# Mutating a nanobody against the flagellar protein FliT

The nanobody covers a helical surface of FliT from Nitrosomonadales, where a hydrophobic stretch of methionine, leucine, isoleucine and tryptophan lies beside several charged residues. All structures and effects on binding described here come from computation, not measurement.

Target sequence: MESQNLIQEYTALAALMSQMLGAAQQNDWDKVSALEVAYLAKMNQIKVQENTVKLGDALKSQKKVIIQQILADDHAIRSLIHPWMNKLSQLMQPHQSQAMQTKLNNAYRM

Starting nanobody: QVQLQESGGGLVQPGGSLRLSCTASESSSSIRLMGWYRQISGKERELVARIFKARGYTDYSDSVKGRFTITRDNTKNTVYLQMNSLKRGDTAVYYCNAIVRVRGELIAIWGQGTQVTVSS

Numbering is sequential along each chain and follows no antibody scheme. At the start, the binder's CDR2 sits over target W29, E36, I81 and M85, while CDR3 runs from target L88 and M92 toward the C-terminus. Each step is compared with the baseline, the best design so far.

Step 1. Y to V at position 57 (CDR2), with I to R at position 107 (CDR3), is predicted to be beneficial. The smaller valine keeps the packing against target R78 and I81 and trades M85 for H82, while binder F52 gains target W84. Position 107 only grazes the target either way. Neither mutation can be credited alone, and both enter the baseline.

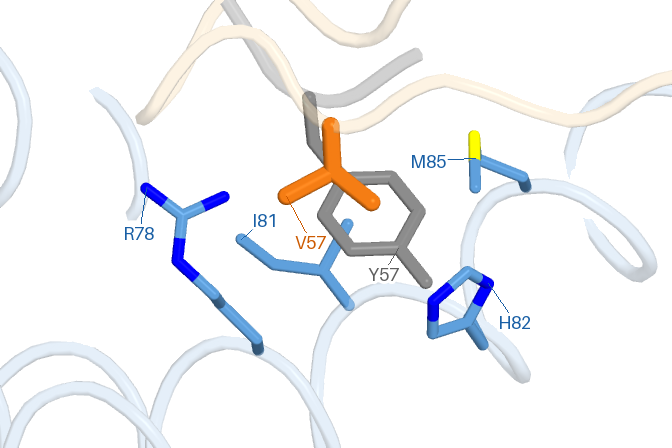
Y to V at position 57 near target R78, I81, H82 and M85, with the old side chain gray, the new one orange and target residues blue. These views use one predicted model apiece and draw its polar contacts as dashes; some don't hold up in repeat predictions, and the text doesn't count them.

Step 2. L to F at position 106 (CDR3) leaves predicted binding unchanged. The ring keeps target L104 and Y108 and adds L88 and L91, and the backbone hydrogen bond moves from target N105 to Q101. Either hydrophobic side chain seems to suit this leucine-rich patch. The baseline keeps leucine.

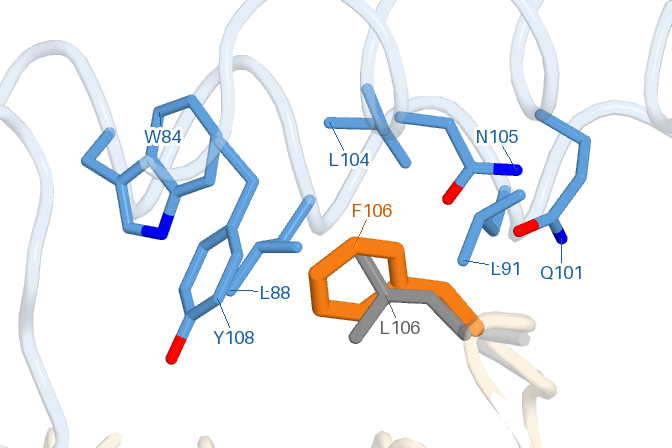
L to F at position 106, with target L88, L91, L104 and Y108.

Step 3. R to N at position 55 and D to A at position 59, both in CDR2, rank far worse. Binder R55 had formed salt bridges with target E36 and D74 and lain against V32 and I81, whereas binder D59 made little contact. The variant cannot be placed reliably on FliT. Losing the long, positive side chain is the likelier cause.

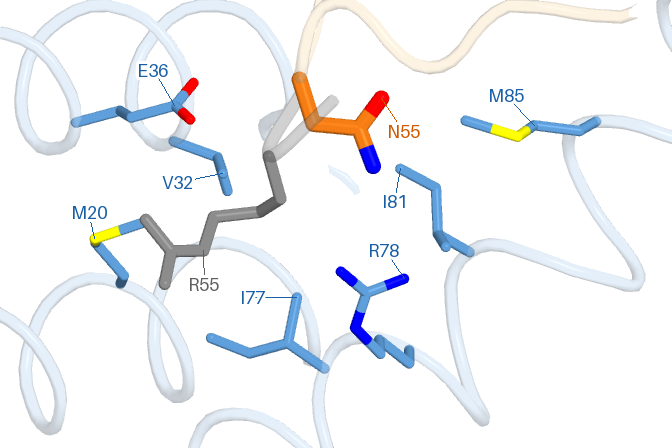
R to N at position 55, with target V32, E36, R78 and I81.

Step 4. N to G at position 97 (CDR3) is predicted to be neutral. Packing against target M92 mostly disappears, perhaps at little cost because other binder residues also cover that methionine. The mutation is not kept.

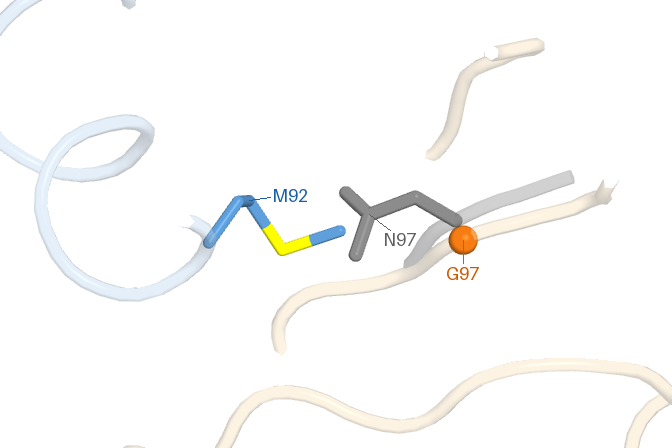
N to G at position 97, beside target M92.

Step 5. With R to L at position 50 and V to Y at position 57, both in CDR2, predicted binding is greatly reduced. Leucine still touches target M85 but lacks arginine's charge and its hydrogen bonds to target N86, S89 and the M85 backbone. Tyrosine gains a hydrogen bond to target D74 and loses H82. The two effects cannot be separated, and the baseline stands.

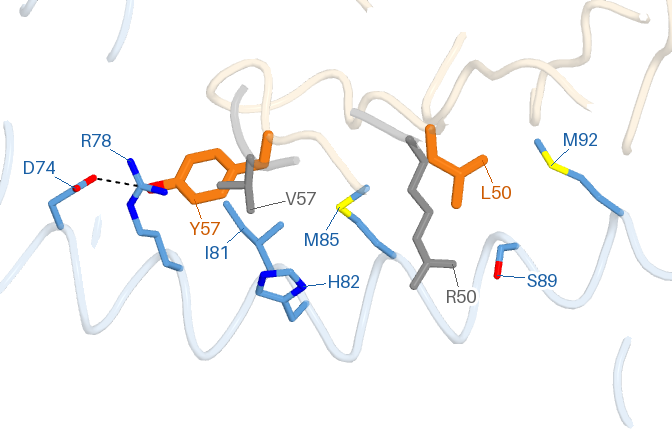
R to L at position 50 and V to Y at position 57, with target D74, H82, M85 and S89.

Step 6. F to I at position 52 (CDR2) is predicted to be strongly deleterious. Isoleucine retains target I81, W84 and M85 but no longer reaches W29 or Y108. As this is a single mutation, it suggests that the hydrophobic patch needs the breadth of an aromatic ring. Phenylalanine stays.

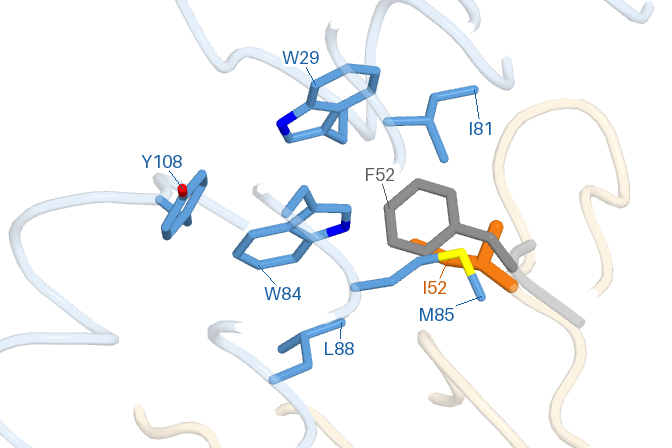
F to I at position 52, among target W29, I81, W84, M85 and Y108.

Step 7. R to D at position 55, with R to V at position 101 (CDR3), ranks far worse. The binder shifts to another pose, in which aspartate pairs with target R78 and the bridges to E36 and D74 are gone. Binder position 101 leaves target Y108 and M110 for W29. Reversing the charge beside two acidic residues plausibly drives the shift, and both mutations are dropped.

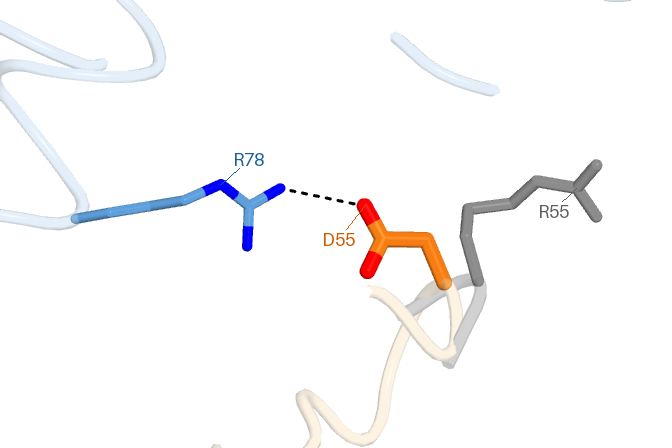
R to D at position 55 near target R78, with the old binder laid onto the new pose.

Step 8. A variant with A to W at position 54 (CDR2) and R to I at position 107 is predicted to bind worse. Where alanine made only glancing contact, tryptophan presses against target M20, W29, V32, I77 and I81 and hydrogen-bonds to E36. However, binder R55 loses target I81 and its backbone hydrogen bond to E36, so the bulky ring may crowd its neighbor. Binder I107 finds no stable contact. Neither is kept.

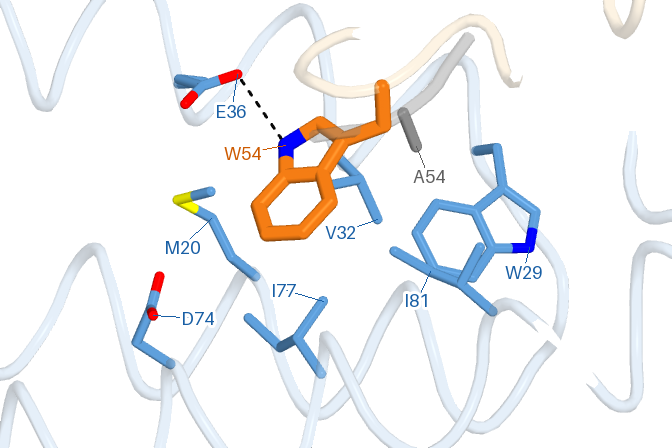
A to W at position 54, with target M20, W29, V32, E36 and I81.

Step 9. F to K at position 52 and L to N at position 106 sharply reduce predicted binding. Lysine lies along target W29, I81 and W84 but loses M85 and Y108. Asparagine keeps only the backbone hydrogen bond to target N105. Both put polar groups against hydrophobic surface, which probably explains the result. The baseline holds.

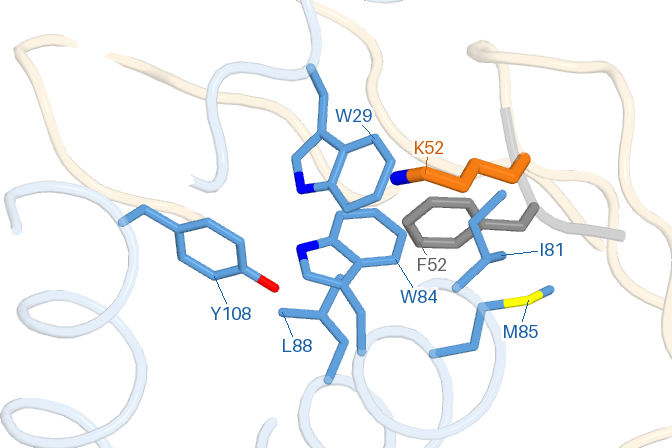
F to K at position 52, with target W29, I81, W84 and M85.

Step 10. T to V at position 58 (CDR2) ranks about the same and is not adopted. Both similarly sized residues merely brush target H82 and M85, so the hydroxyl appears to matter little.

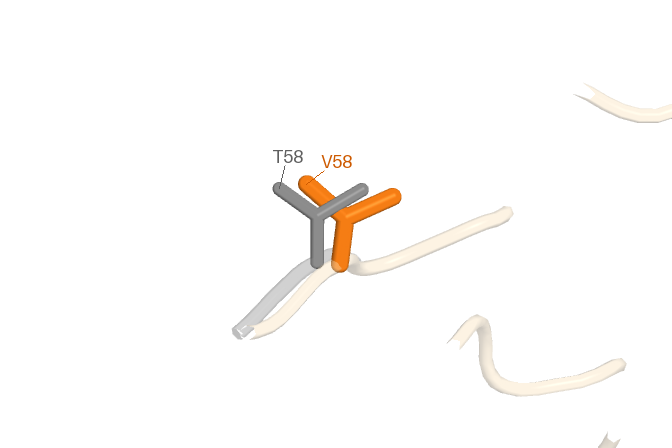
T to V at position 58, with no target residue close enough to be drawn.

Step 11. L to R at position 33 (CDR1), with R to G at position 55, is predicted to be highly deleterious. No reliable pose emerges. The first mutation puts a charge where leucine rested on target M85 and L88, and the second removes the side chain that bridged target E36 and D74. Either could be responsible, and both are discarded.

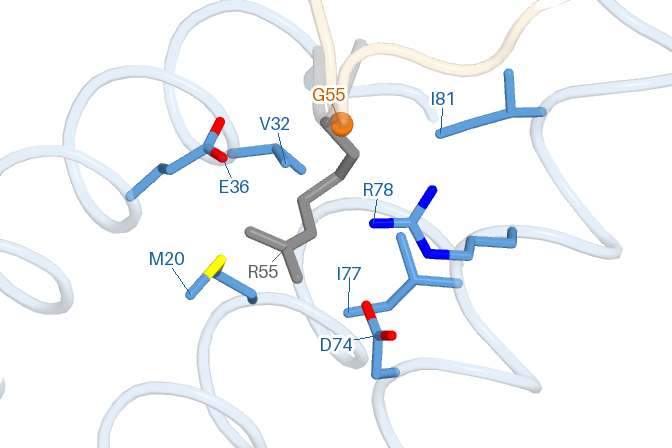
R to G at position 55, with the variant laid onto the earlier pose near target V32, E36, D74 and I81.

Step 12. Predicted binding is unchanged by G to N at position 104 (CDR3). Glycine skims target N105, and asparagine adds only a light touch on M110, as might be expected at the rim of the interface. Glycine stays.

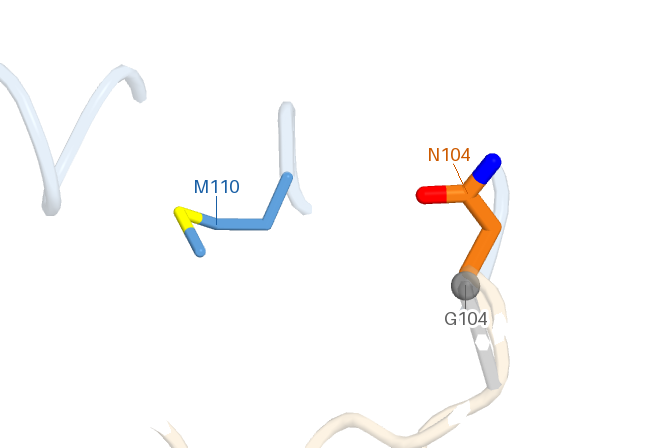
G to N at position 104, near target M110.

Step 13. L to P at position 106 and A to G at position 108, both in CDR3, rank worse. Proline, which has no backbone NH, loses the hydrogen bond to target N105 and exchanges L104, N105 and Y108 for L91. Glycine gives up most of alanine's contact with target L91 and M92. Thinner packing or an altered loop shape may be the cause. The pair is dropped.

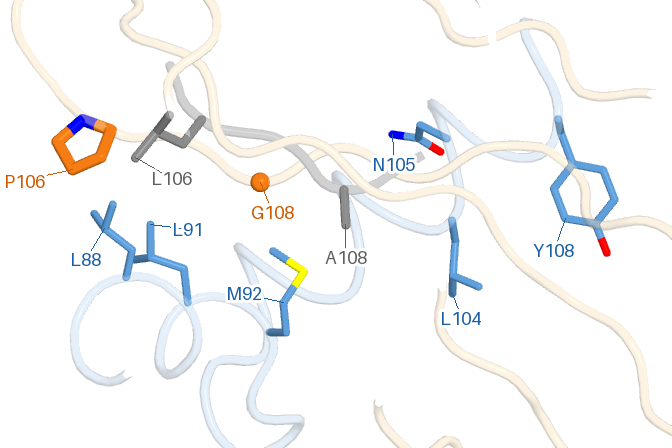
L to P at position 106 and A to G at position 108, with target L91, M92, L104, N105 and Y108.

Step 14. Together, R to K at position 50 and D to T at position 59 are predicted to be neutral. Lysine stays against target M85 without arginine's hydrogen bonds, and threonine remains peripheral. Those bonds therefore look dispensable, at least while a long, positive side chain is present. The baseline is retained.

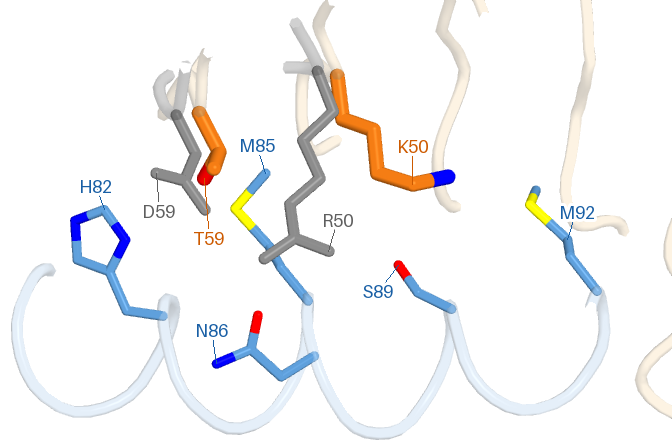
R to K at position 50 and D to T at position 59, with target H82, M85, N86 and S89.

Step 15. K to N at position 53 (CDR2), with V to I at position 102 (CDR3), ranks level with the baseline. Lysine lightly touches target D30 and S33, and asparagine only S33. Position 102 has no lasting contact in either form. Neither mutation is carried forward.

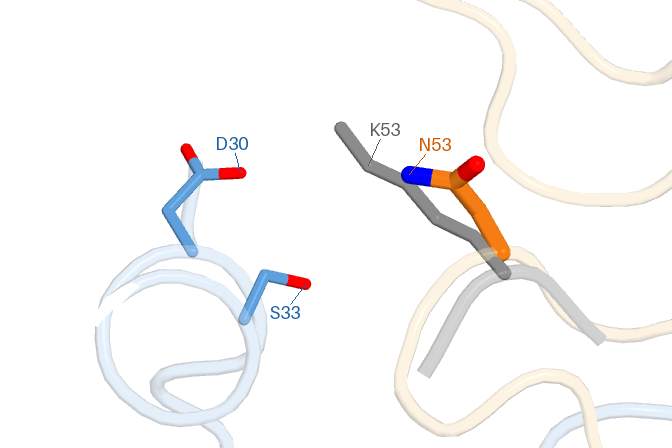
K to N at position 53, near target D30 and S33.

Step 16. V to Y at position 57, with I to V at position 99 (CDR3), is predicted to be deleterious. Tyrosine swaps target H82 for M85. The shorter V99 of the binder keeps target L88 and L91 but loses M92, as does binder framework residue Y37. Reduced cover of that methionine and the return of tyrosine may both contribute. The baseline stands.

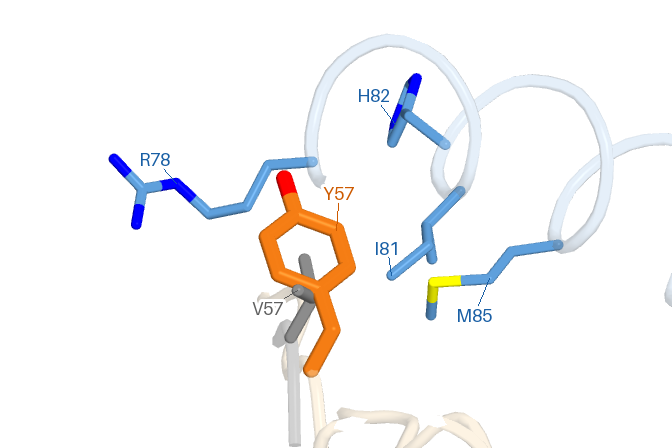
V to Y at position 57, with target R78, I81, H82 and M85.

Step 17. R to P at position 101 and R to T at position 107 leave predicted binding unchanged. Proline still meets target M110 but loses the hydrogen bond to the Y108 backbone. Threonine, like arginine, hardly reaches target L91. Neither arginine appears essential, though both stay in the baseline.

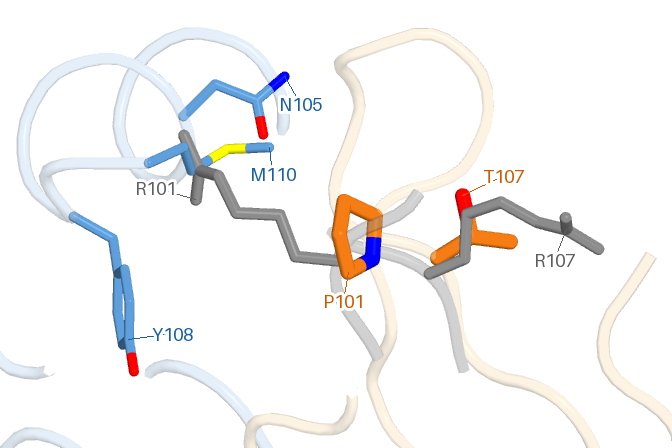
R to P at position 101 and R to T at position 107, with target N105, Y108 and M110.

Step 18. With R to D at position 32 (CDR1), predicted binding is improved. Arginine's salt bridge to target D30 and its contacts with Y108 and M110 disappear, and aspartate sits near the like charge of D30. These local changes do not explain the gain. Small adjustments elsewhere may help: binder K53 meets target W29, binder L106 meets target L88, and binder R55 adds a backbone hydrogen bond with target R78. The mutation joins the baseline.

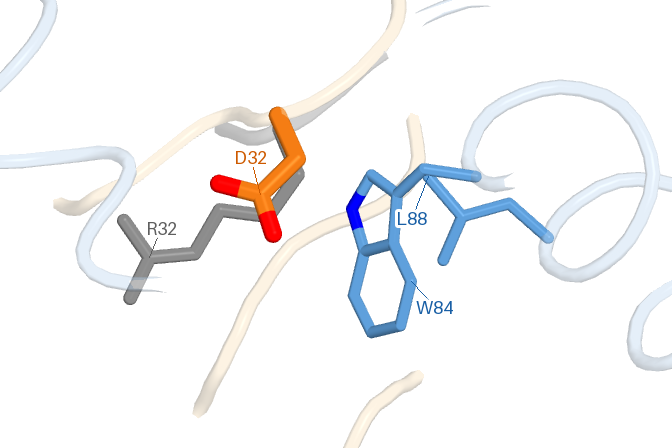
R to D at position 32, with target W84 and L88 and the old binder laid onto the new pose.

The best design comes from step 18 and carries R to D at position 32, Y to V at position 57 and I to R at position 107. It ranks far better than the start, and its interface is modelled with confidence.

Final nanobody: QVQLQESGGGLVQPGGSLRLSCTASESSSSIDLMGWYRQISGKERELVARIFKARGVTDYSDSVKGRFTITRDNTKNTVYLQMNSLKRGDTAVYYCNAIVRVRGELRAIWGQGTQVTVSS

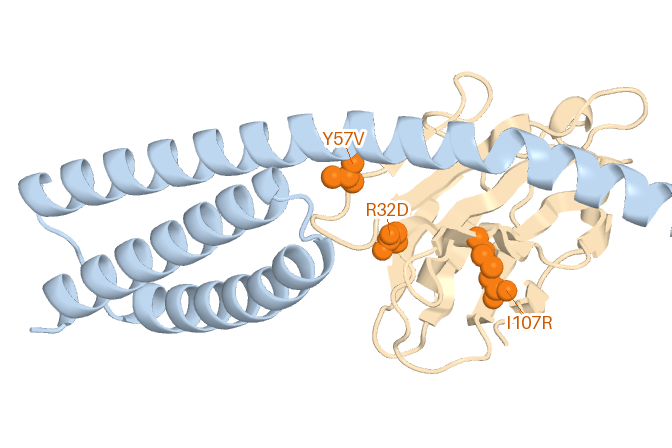
The whole final complex, with the target pale blue, the binder pale orange and side chains that differ from the start as orange spheres.

Against this surface, the predictions favor an interface built around CDR2. Binder position 52 suits an aromatic ring among target W29, I81, W84 and M85. Position 55 suits an arginine reaching target E36 and D74: every variant without it ranks far worse, though each carries a second mutation. The models also lean toward arginine or lysine at binder position 50 and valine over tyrosine at 57, again on paired evidence. They prefer aspartate to arginine at 32, for reasons that remain unclear.

Binder L33, Y37, I99 and L106 provide hydrophobic cover for target M85, L88 and M92, and phenylalanine is tolerated at 106. The substitutions tried at binder positions 53, 58, 97, 102 and 104 make little predicted difference. The predictions argue against charged or polar replacements at the hydrophobic contacts, trimming the hydrophobic side chains of CDR3 and, more tentatively, a bulky residue at 54.